The target was nucleoid-associated protein BWX54_00599 from the PVC group: MANFMKMMKQAADMQKNMAKAQEALAALELEHSAGGGAVRVTITGDGNITAIRLDPALVQGGDVEMLEDLLLTAVRGAQDQARETAATEMKKLTAGLNLPPGFGL

The starting binder was an antibody Fv: VH: EVQLVQSGAEVKKPGASVKVSCKASGYTFTSLPMHWVRQAPGQGLEWIGGILPYDGKAFYRRKFQGRVTMTADTSTSTVYMELSSLRSEDTAVYYCARDYMKRRKLKVYWGQGTLVTVSS VL: DVQVTQSPSSLSASVGDRVTITCRSSQSNSKIIVSNILSWYLHKPGKAPQLLIYEASKRASGVPDRFSGSGSGTDFTLTISSLQPEDFATYYCQQENGRKWTFGQGTKVEIK

Modelled complex:
């Protein structure tokens, strides 16, 4: 009874902390840019891209290859930023827990 | 292929103004910002500001706000940086610089530098 | 305004040594509004600065693979795996935040 109750309490606390962290990440807005701000990508902390903005100057220049390169840089950078942010939050939640490898992913 | 060529060295007295030019070739001039960076003797690199030639909007480091004006002439593919109320500590090499992305590799192109000397 | 601090301000090393330079930003890469874009430059007297690393870890075109960058958040590192005679120079980290640039104070690397 005592070990079962302790495990249930730990699981409930973990679930509550995970839900709170997920809600915070989803509300977080991050921006990554390329080309000195010519391409800007907005992404949530949980990895959802919510905006892509381009300077008119970049479009009017007509260099499609440069536009594609800058877009890729900005999108990949935004995804990396979101991933690093989420990983930092997960590390905080699992600190002090003795979990099997991969469990806290 | 991409080149940034700056105007020549200048000698100025305190209180005067200097205007340095940076002519771009070999790429689309208006699409990305042009930046200005200086290095005074014995000092590190210092960013002054930048300008987007497409709309002429400039953005400056707070330290230079009110003393610096950046402009662009799209017909000659040239940007200008004017620094007013010169002091001896404004003696430096002034560089223009610009990002360019090609084939997923970033390059930053720099002008050759312009020495501005402020002396009594 | 963003502050960027390099360490050390100077160092002496022999050819073949592994050299490490650190850069700390006053802003975290996890900032909500604008991401940090960190670059490393090499600067020799009489020459324009040369880009070595951009986006913290990407090597610029033509840069030897002995140069590598790492780090995230507020802490970044430039590593030279085996110092060569041509590597004596001053090294700068540079953070881009929005459209503004901020350079570190510089690290002078002297070869002995």
């Amino acid at each position: 009874m005592a070990n079962f109750m302790k495990m249930m309490k730990q699981a409930a606390d973990m679930q509550k902390n995970m839900a709170k962290a997920q809600e915070a990440l989803a509300a977080l807005e991050l921006e990554h840019s390329a080309g000195g701000g010519a391409v800007r990508v907005t992404i949530t902390g949980d990895g959802n891209i919510t905006a892509i903005r381009l300077d008119p100057a970049l479009v009017q220049g007509g260099d499609v290859e440069m536009l594609e390169d800058l877009l890729l840089t900005a999108v990949r950078g935004a995804q990396d930023q979101a991933r690093e942010t989420a990983a930092t939050e997960m590390k905080k939640l699992t600190a002090g827990l003795n979990l099997p490898p991969g469990f806290g992913l | 292929e991409v080149q940034l060529v700056q105007s020549g060295a200048e000698v100025k007295k305190p209180g005067a103004s200097v205007k340095v030019s940076c002519k771009a070739s070999g790429y689309t001039f208006t699409s990305l910002p042009m930046h200005w960076v200086r290095q005074a003797p014995g000092q590190g690199l210092e960013w002054i500001g930048g300008i987007l030639p497409y709309d002429g909007k400039a953005f400056y480091r707070r330290k230079f706000q009110g003393r610096v004006t950046m402009t662009a002439d799209t017909s000659t593919s040239t940007v200008y940086m004017e620094l007013s109320s010169l002091r001896s500590e404004d003696t430096a090499v002034y560089y223009c610089a610009r990002d360019y992305m090609k084939r997923r590799k970033l390059k930053v192109y720099w002008g050759q530098g312009t020495l501005v000397t402020v002396s009594s | 305004d963003v502050q960027v601090t390099q360490s050390p301000s100077s160092l002496s090393a022999s050819v073949g040594d592994r050299v490490t330079i650190t850069c700390r930003s006053s802003q975290s890469n996890s900032k909500i509004i604008v991401s940090n874009i960190l670059s490393w430059y090499l600067h020799k007297p009489g020459k324009a600065p040369q880009l070595l690393i951009y986006e913290a870890s990407k090597r610029a075109s033509g840069v030897p693979d002995r140069f590598s960058g790492s780090g995230s958040g507020t802490d970044f590192t430039l590593t030279i795996s085996s110092l060569q005679p041509e590597d004596f120079a001053t090294y700068y980290c540079q953070q881009e935040n929005g459209r503004k640039w901020t350079f570190g104070q510089g690290t002078k690397v002297e070869i002995k």

The site comprised a strand and glycine-rich loop (E29 to A38), the segment from D55 to G61, and a helical face with acidic E65 and D69 beside nonpolar M66, L70 and L72. All structures were computed, so every effect on binding is a prediction, not a measurement. Numbering is sequential along each chain. Binder residues are marked heavy or light, and unmarked residues belong to the target.

## Variant 1: heavy R104M and light V34R

Predicted affinity rose with heavy R104M and light V34R, and both were carried forward. Heavy M104, in CDR-H3, kept the arginine's backbone hydrogen bond to D69 and contact with L72, and added packing against D69. In CDR-L1, light V34 had only grazed E31, whereas arginine lay against it and formed a salt bridge. This variant alone could not apportion the gain.

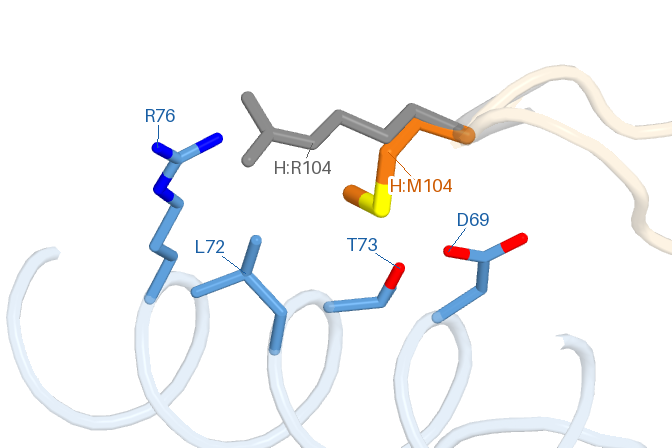
Heavy R104M near D69, L72, T73 and R76, with the old side chain gray, the new one orange and target residues blue. The close-ups each come from a single predicted structure, whose polar contacts are dashed; some don't hold up in repeat predictions, and the text doesn't count them.

## Variant 2: heavy S31L

With heavy S31L in CDR-H1, predicted affinity fell below that of the best design so far. Leucine touched G61 and M66 but gave up the serine's hydrogen bond to the A57 backbone, and CDR-H3 lost contacts with D69. The new packing apparently did not repay these losses.

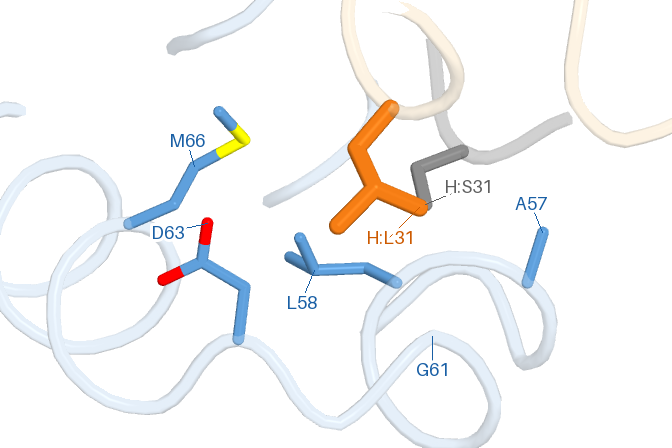
Heavy S31L beside A57, G61 and M66.

## Variant 3: heavy K102R

Heavy K102R in CDR-H3 left predicted affinity about the same and was not kept. Lysine had scarcely reached E65 and D69, while arginine formed salt bridges with D63 and E65. Such pairs may gain little once the cost of displacing water is paid.

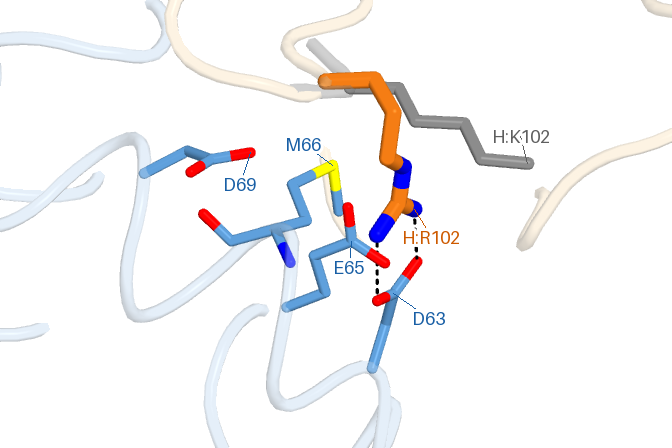
Heavy K102R with D63, E65 and D69.

## Variant 4: heavy R103L

Predicted affinity fell sharply with heavy R103L in CDR-H3. The arginine had hydrogen-bonded to D69 through its backbone, and the variant could not be placed reliably on the target. Leucine has the same backbone, so that contact does not explain the loss.

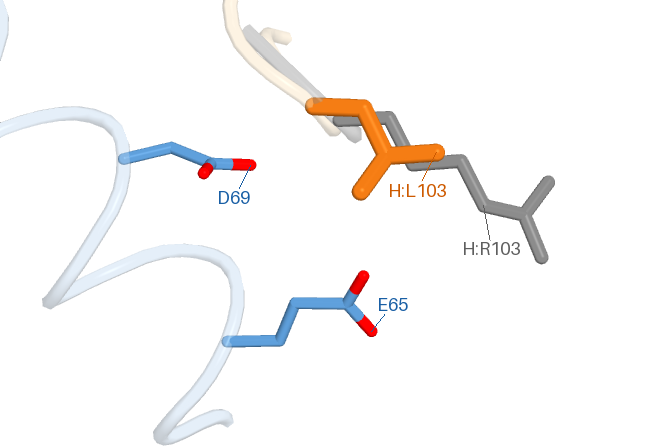
Heavy R103L near E65 and D69.

## Variant 5: heavy L32I and light S35T

Combining heavy L32I in CDR-H1 with light S35T in CDR-L1 brought a large fall in predicted affinity. Heavy L32 had rested against G35 and M66, while light S35 had hydrogen-bonded to H32 and the E31 backbone. No dependable binding geometry emerged. Both changes add a branch next to the backbone, which may crowd a close fit, but neither was tested alone.

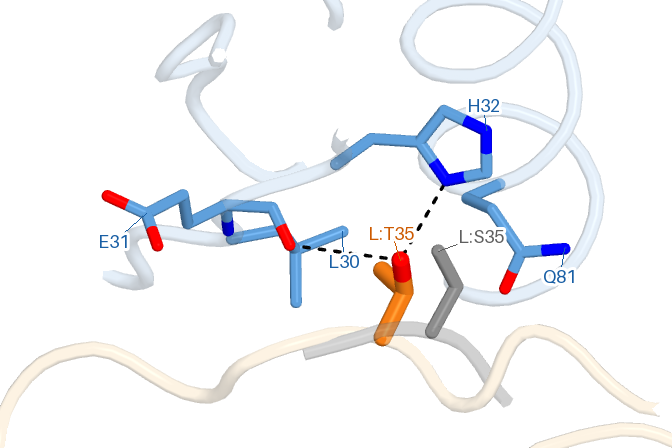
Light S35T with E31, H32 and Q81.

## Variant 6: light I37N

After light I37N in CDR-L1, predicted affinity fell steeply. Isoleucine had leaned on H32, and with asparagine the binder's placement became uncertain. A polar amide is probably a poor substitute for hydrocarbon packed against this ring.

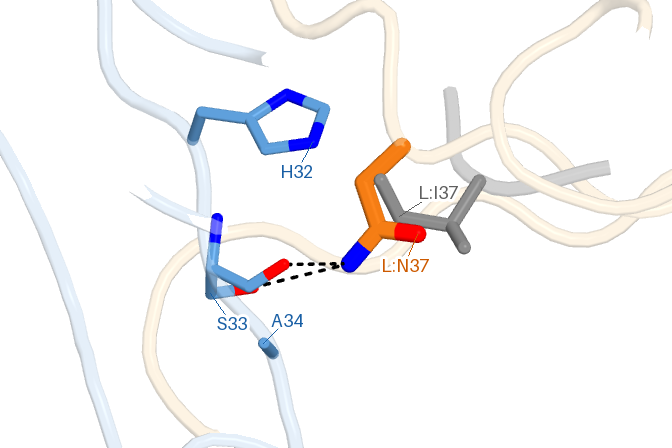
Light I37N beside H32, S33 and A34.

## Variant 7: light R99Y

Light R99Y in CDR-L3 produced a rise in predicted affinity and joined the best design so far. Arginine had formed a salt bridge with D55 but sat near the positive R40. Tyrosine hydrogen-bonded to D55 and lay along G36, G37 and A38, while the backbones of light G98 and light Y99 bonded to that of G36. A neutral ring plausibly suited the exposed backbone of this loop and relieved repulsion from R40.

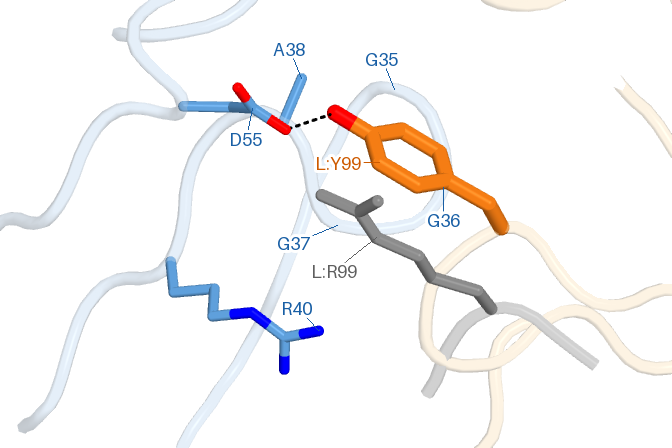
Light R99Y with G36, G37, A38, R40 and D55.

## Variant 8: light R34H

Predicted affinity fell with light R34H. Histidine still touched E31 and made a hydrogen bond to it, but the salt bridge was gone, as was some packing by heavy M104. This suggests that E31 prefers a charged partner to a shorter, mostly neutral one.

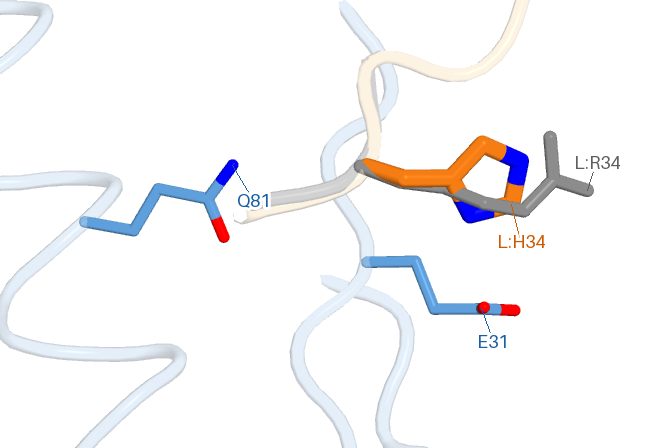
Light R34H near E31 and Q81.

## Variant 9: heavy S31Y

Heavy S31Y caused a steep fall in predicted affinity. In the best design so far, the serine nestled against L58 and hydrogen-bonded to its backbone. Tyrosine yielded no trustworthy model of the complex, perhaps because its ring had too little room.

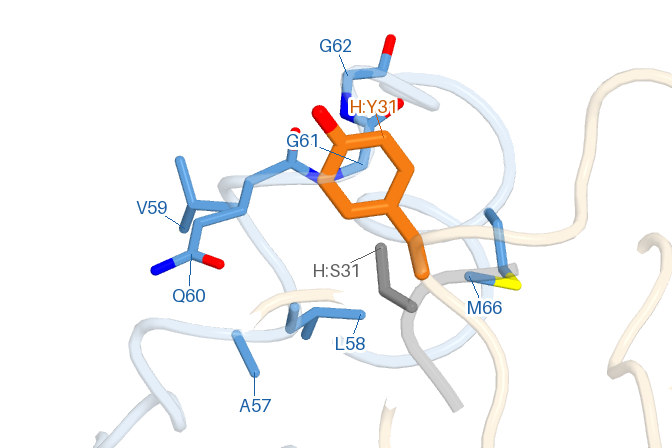
Heavy S31Y laid onto the earlier design's pose, near A57, L58, G61 and M66.

## Variant 10: heavy S31F

With heavy S31F, predicted affinity fell far below that of the best design so far. Phenylalanine reached A38, A57, L58 and M66, but the binder sat differently and the hydrogen bond to L58 was absent. All three larger replacements did worse than serine, which points to a need for a small side chain.

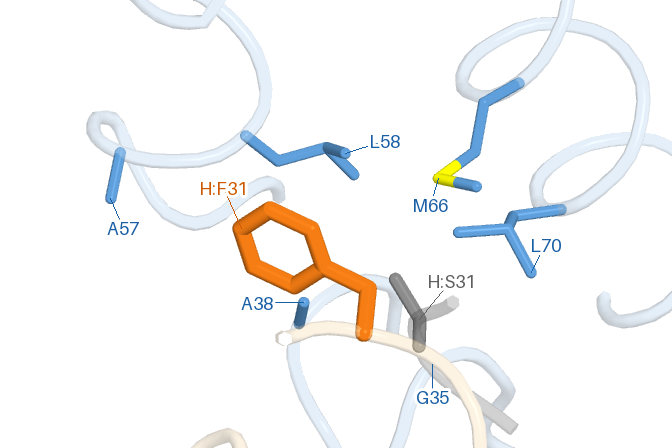
Heavy S31F near A38, A57, L58 and M66, with the old binder laid onto the new pose.

## Variant 11: heavy M101L

A fall in predicted affinity followed heavy M101L in CDR-H3. Methionine had spanned D69, L70 and T73, whereas leucine met only the first two. The longer, unbranched chain may follow the helix surface more closely.

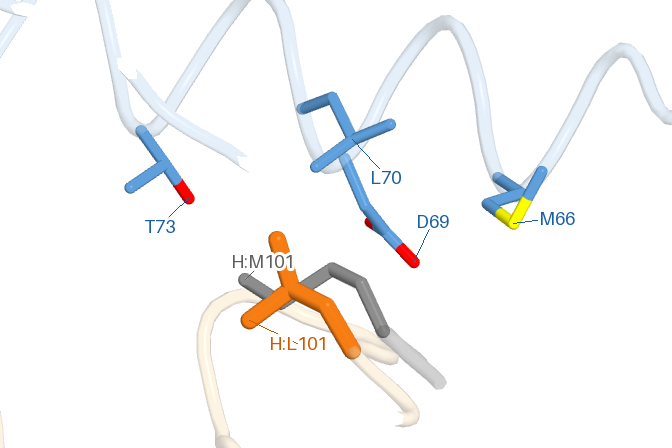
Heavy M101L against D69, L70 and T73.

## Variant 12: heavy L32T

Predicted affinity fell markedly with heavy L32T. Leucine had sat among G35, M66 and L70, and the variant had no well-defined position on the target. Threonine is probably too short and polar for this hydrophobic patch, and it shares the branching of the isoleucine tried earlier.

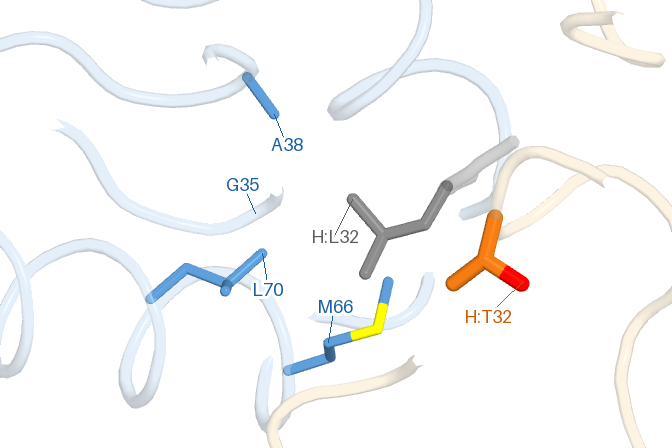
Heavy L32T laid onto the earlier design's pose, near G35, M66 and L70.

## Variant 13: light E55Q

With light E55Q in CDR-L2, predicted affinity rose, and the change was kept. In the preceding design, glutamate made only glancing contact with H32 and T73. Glutamine hydrogen-bonded to H32 and the S33 backbone and packed against T73, while heavy M104 regained a backbone bond to D69 lost in variant 7. Unlike a carboxylate, an amide can donate a hydrogen bond to a backbone carbonyl, which may account for the gain.

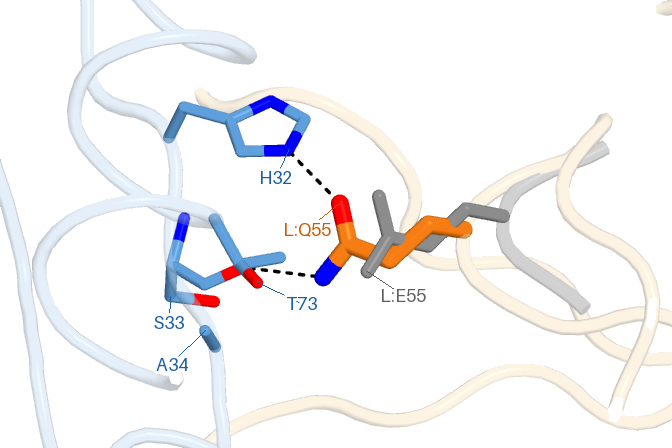
Light E55Q with H32, S33 and T73.

## Variant 14: heavy M104R

Heavy M104R restored the starting residue, and predicted affinity fell sharply. Arginine retained contact with L72 but lost the methionine's contacts with D69 and T73, and it placed a positive charge near R76. This single reversion showed that methionine mattered in the current design, probably through both packing and neutrality.

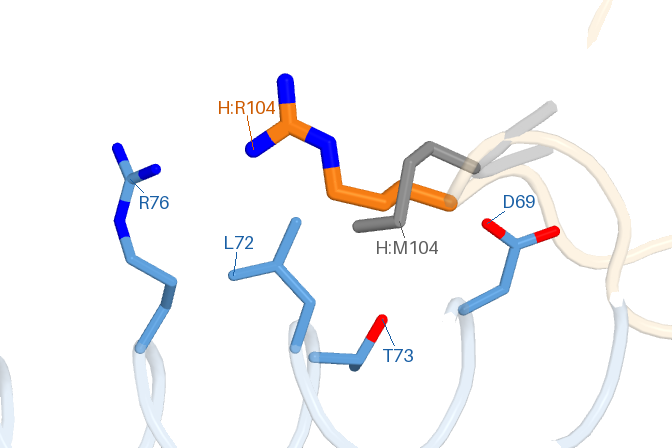
Heavy M104R near D69, L72, T73 and R76.

## Variant 15: heavy L52F

Heavy L52F in CDR-H2 led to a large fall in predicted affinity. Both residues touched A57, but with phenylalanine, heavy Y54 left A57 for G61, heavy Y100 lost M66, and heavy M104 lost its bond to D69. The bulkier ring seems to have disturbed the wider fit.

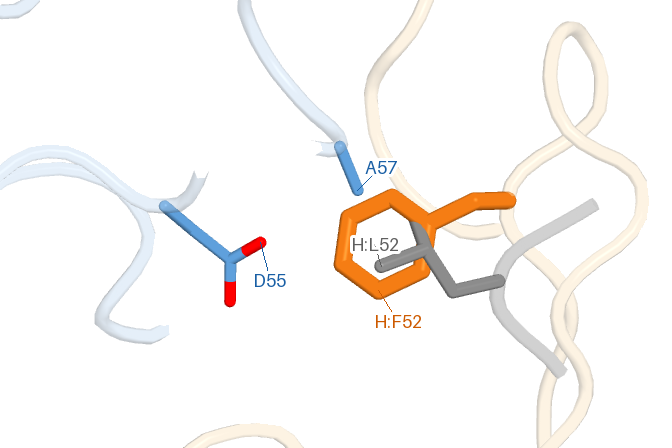
Heavy L52F beside target D55 and A57.

## Variant 16: heavy Y54G and light N97D

When heavy Y54G in CDR-H2 was paired with light N97D in CDR-L3, predicted affinity fell steeply. The tyrosine had covered A57 and Q60, and the asparagine had brushed G36. Neither replacement held a steady contact, and heavy L52 also lost A57. Removal of the ring is a plausible cause, but its effect could not be separated from that of the added charge.

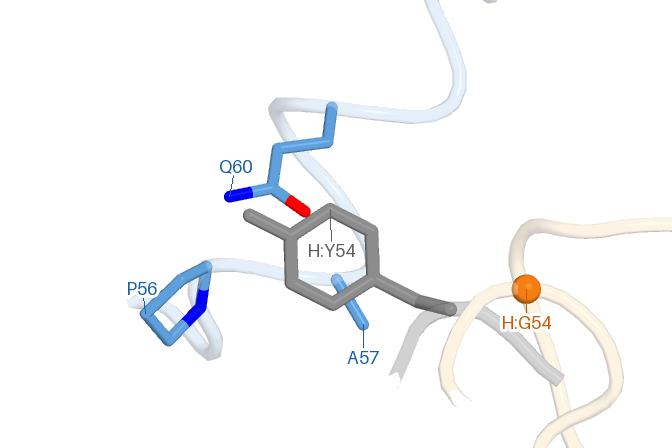
Heavy Y54G near P56, A57 and Q60.

## Variant 17: heavy K57R

Predicted affinity was essentially unchanged by heavy K57R in CDR-H2, and lysine was retained. Lysine had made no lasting contact, whereas arginine formed a salt bridge with target D55. Any benefit may have been offset as heavy D55 came near that same acidic residue and heavy Y54 lost contact with A57.

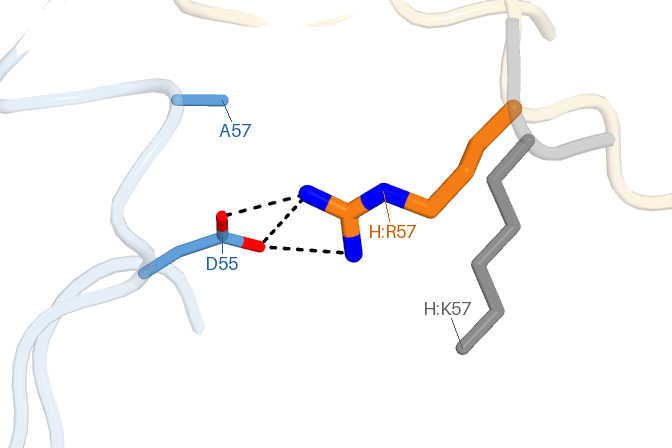
Heavy K57R with target D55 and A57.

## The resulting design

The best design overall was variant 13, carrying heavy R104M, light V34R, light E55Q and light R99Y. Its predicted affinity was far above that of the start, and its interface was modeled with confidence.

Its sequence was: VH: EVQLVQSGAEVKKPGASVKVSCKASGYTFTSLPMHWVRQAPGQGLEWIGGILPYDGKAFYRRKFQGRVTMTADTSTSTVYMELSSLRSEDTAVYYCARDYMKRMKLKVYWGQGTLVTVSS VL: DVQVTQSPSSLSASVGDRVTITCRSSQSNSKIIRSNILSWYLHKPGKAPQLLIYQASKRASGVPDRFSGSGSGTDFTLTISSLQPEDFATYYCQQENGYKWTFGQGTKVEIK

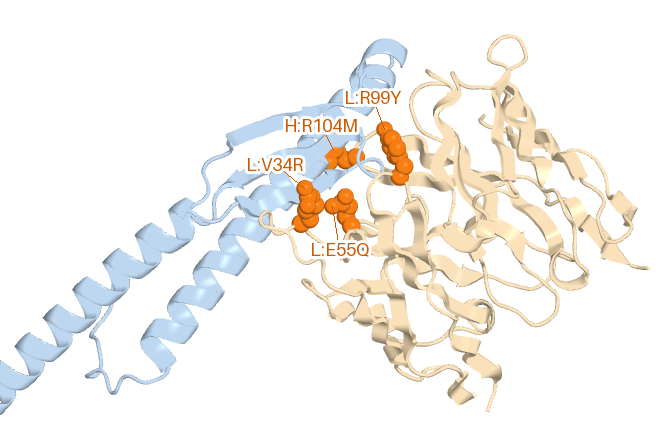
The whole final complex, with the target pale blue, the binder pale orange and side chains that differ from the start as orange spheres.

Along the target's helix, the predictions favored nonpolar side chains: flexible heavy M101 and heavy M104 over D69 to T73, and heavy L32 and heavy Y100 against M66. Backbone bonds from heavy R103 and heavy M104 held D69, and arginine was preferred to leucine at heavy 103 for reasons that remained unclear. Around A57 and L58, the favored arrangement was a small serine at heavy 31, leucine at heavy 52 and probably a ring at heavy 54.

Along the strand, the models favored backbone pairing by light I33 and light S35, a positive light R34 opposite E31, and hydrophobic light I37 with the neutral amide of light Q55 at H32. The glycine-rich loop suited light Y99, whose ring covered it while the residue also bonded to target D55.

The predictions argued against bulk at heavy 31 and heavy 52, polar residues at heavy 32 and light 37, and positive charge near target R40 or R76. Although the site is acidic, extra salt bridges from heavy 57 or heavy 102 brought no predicted gain.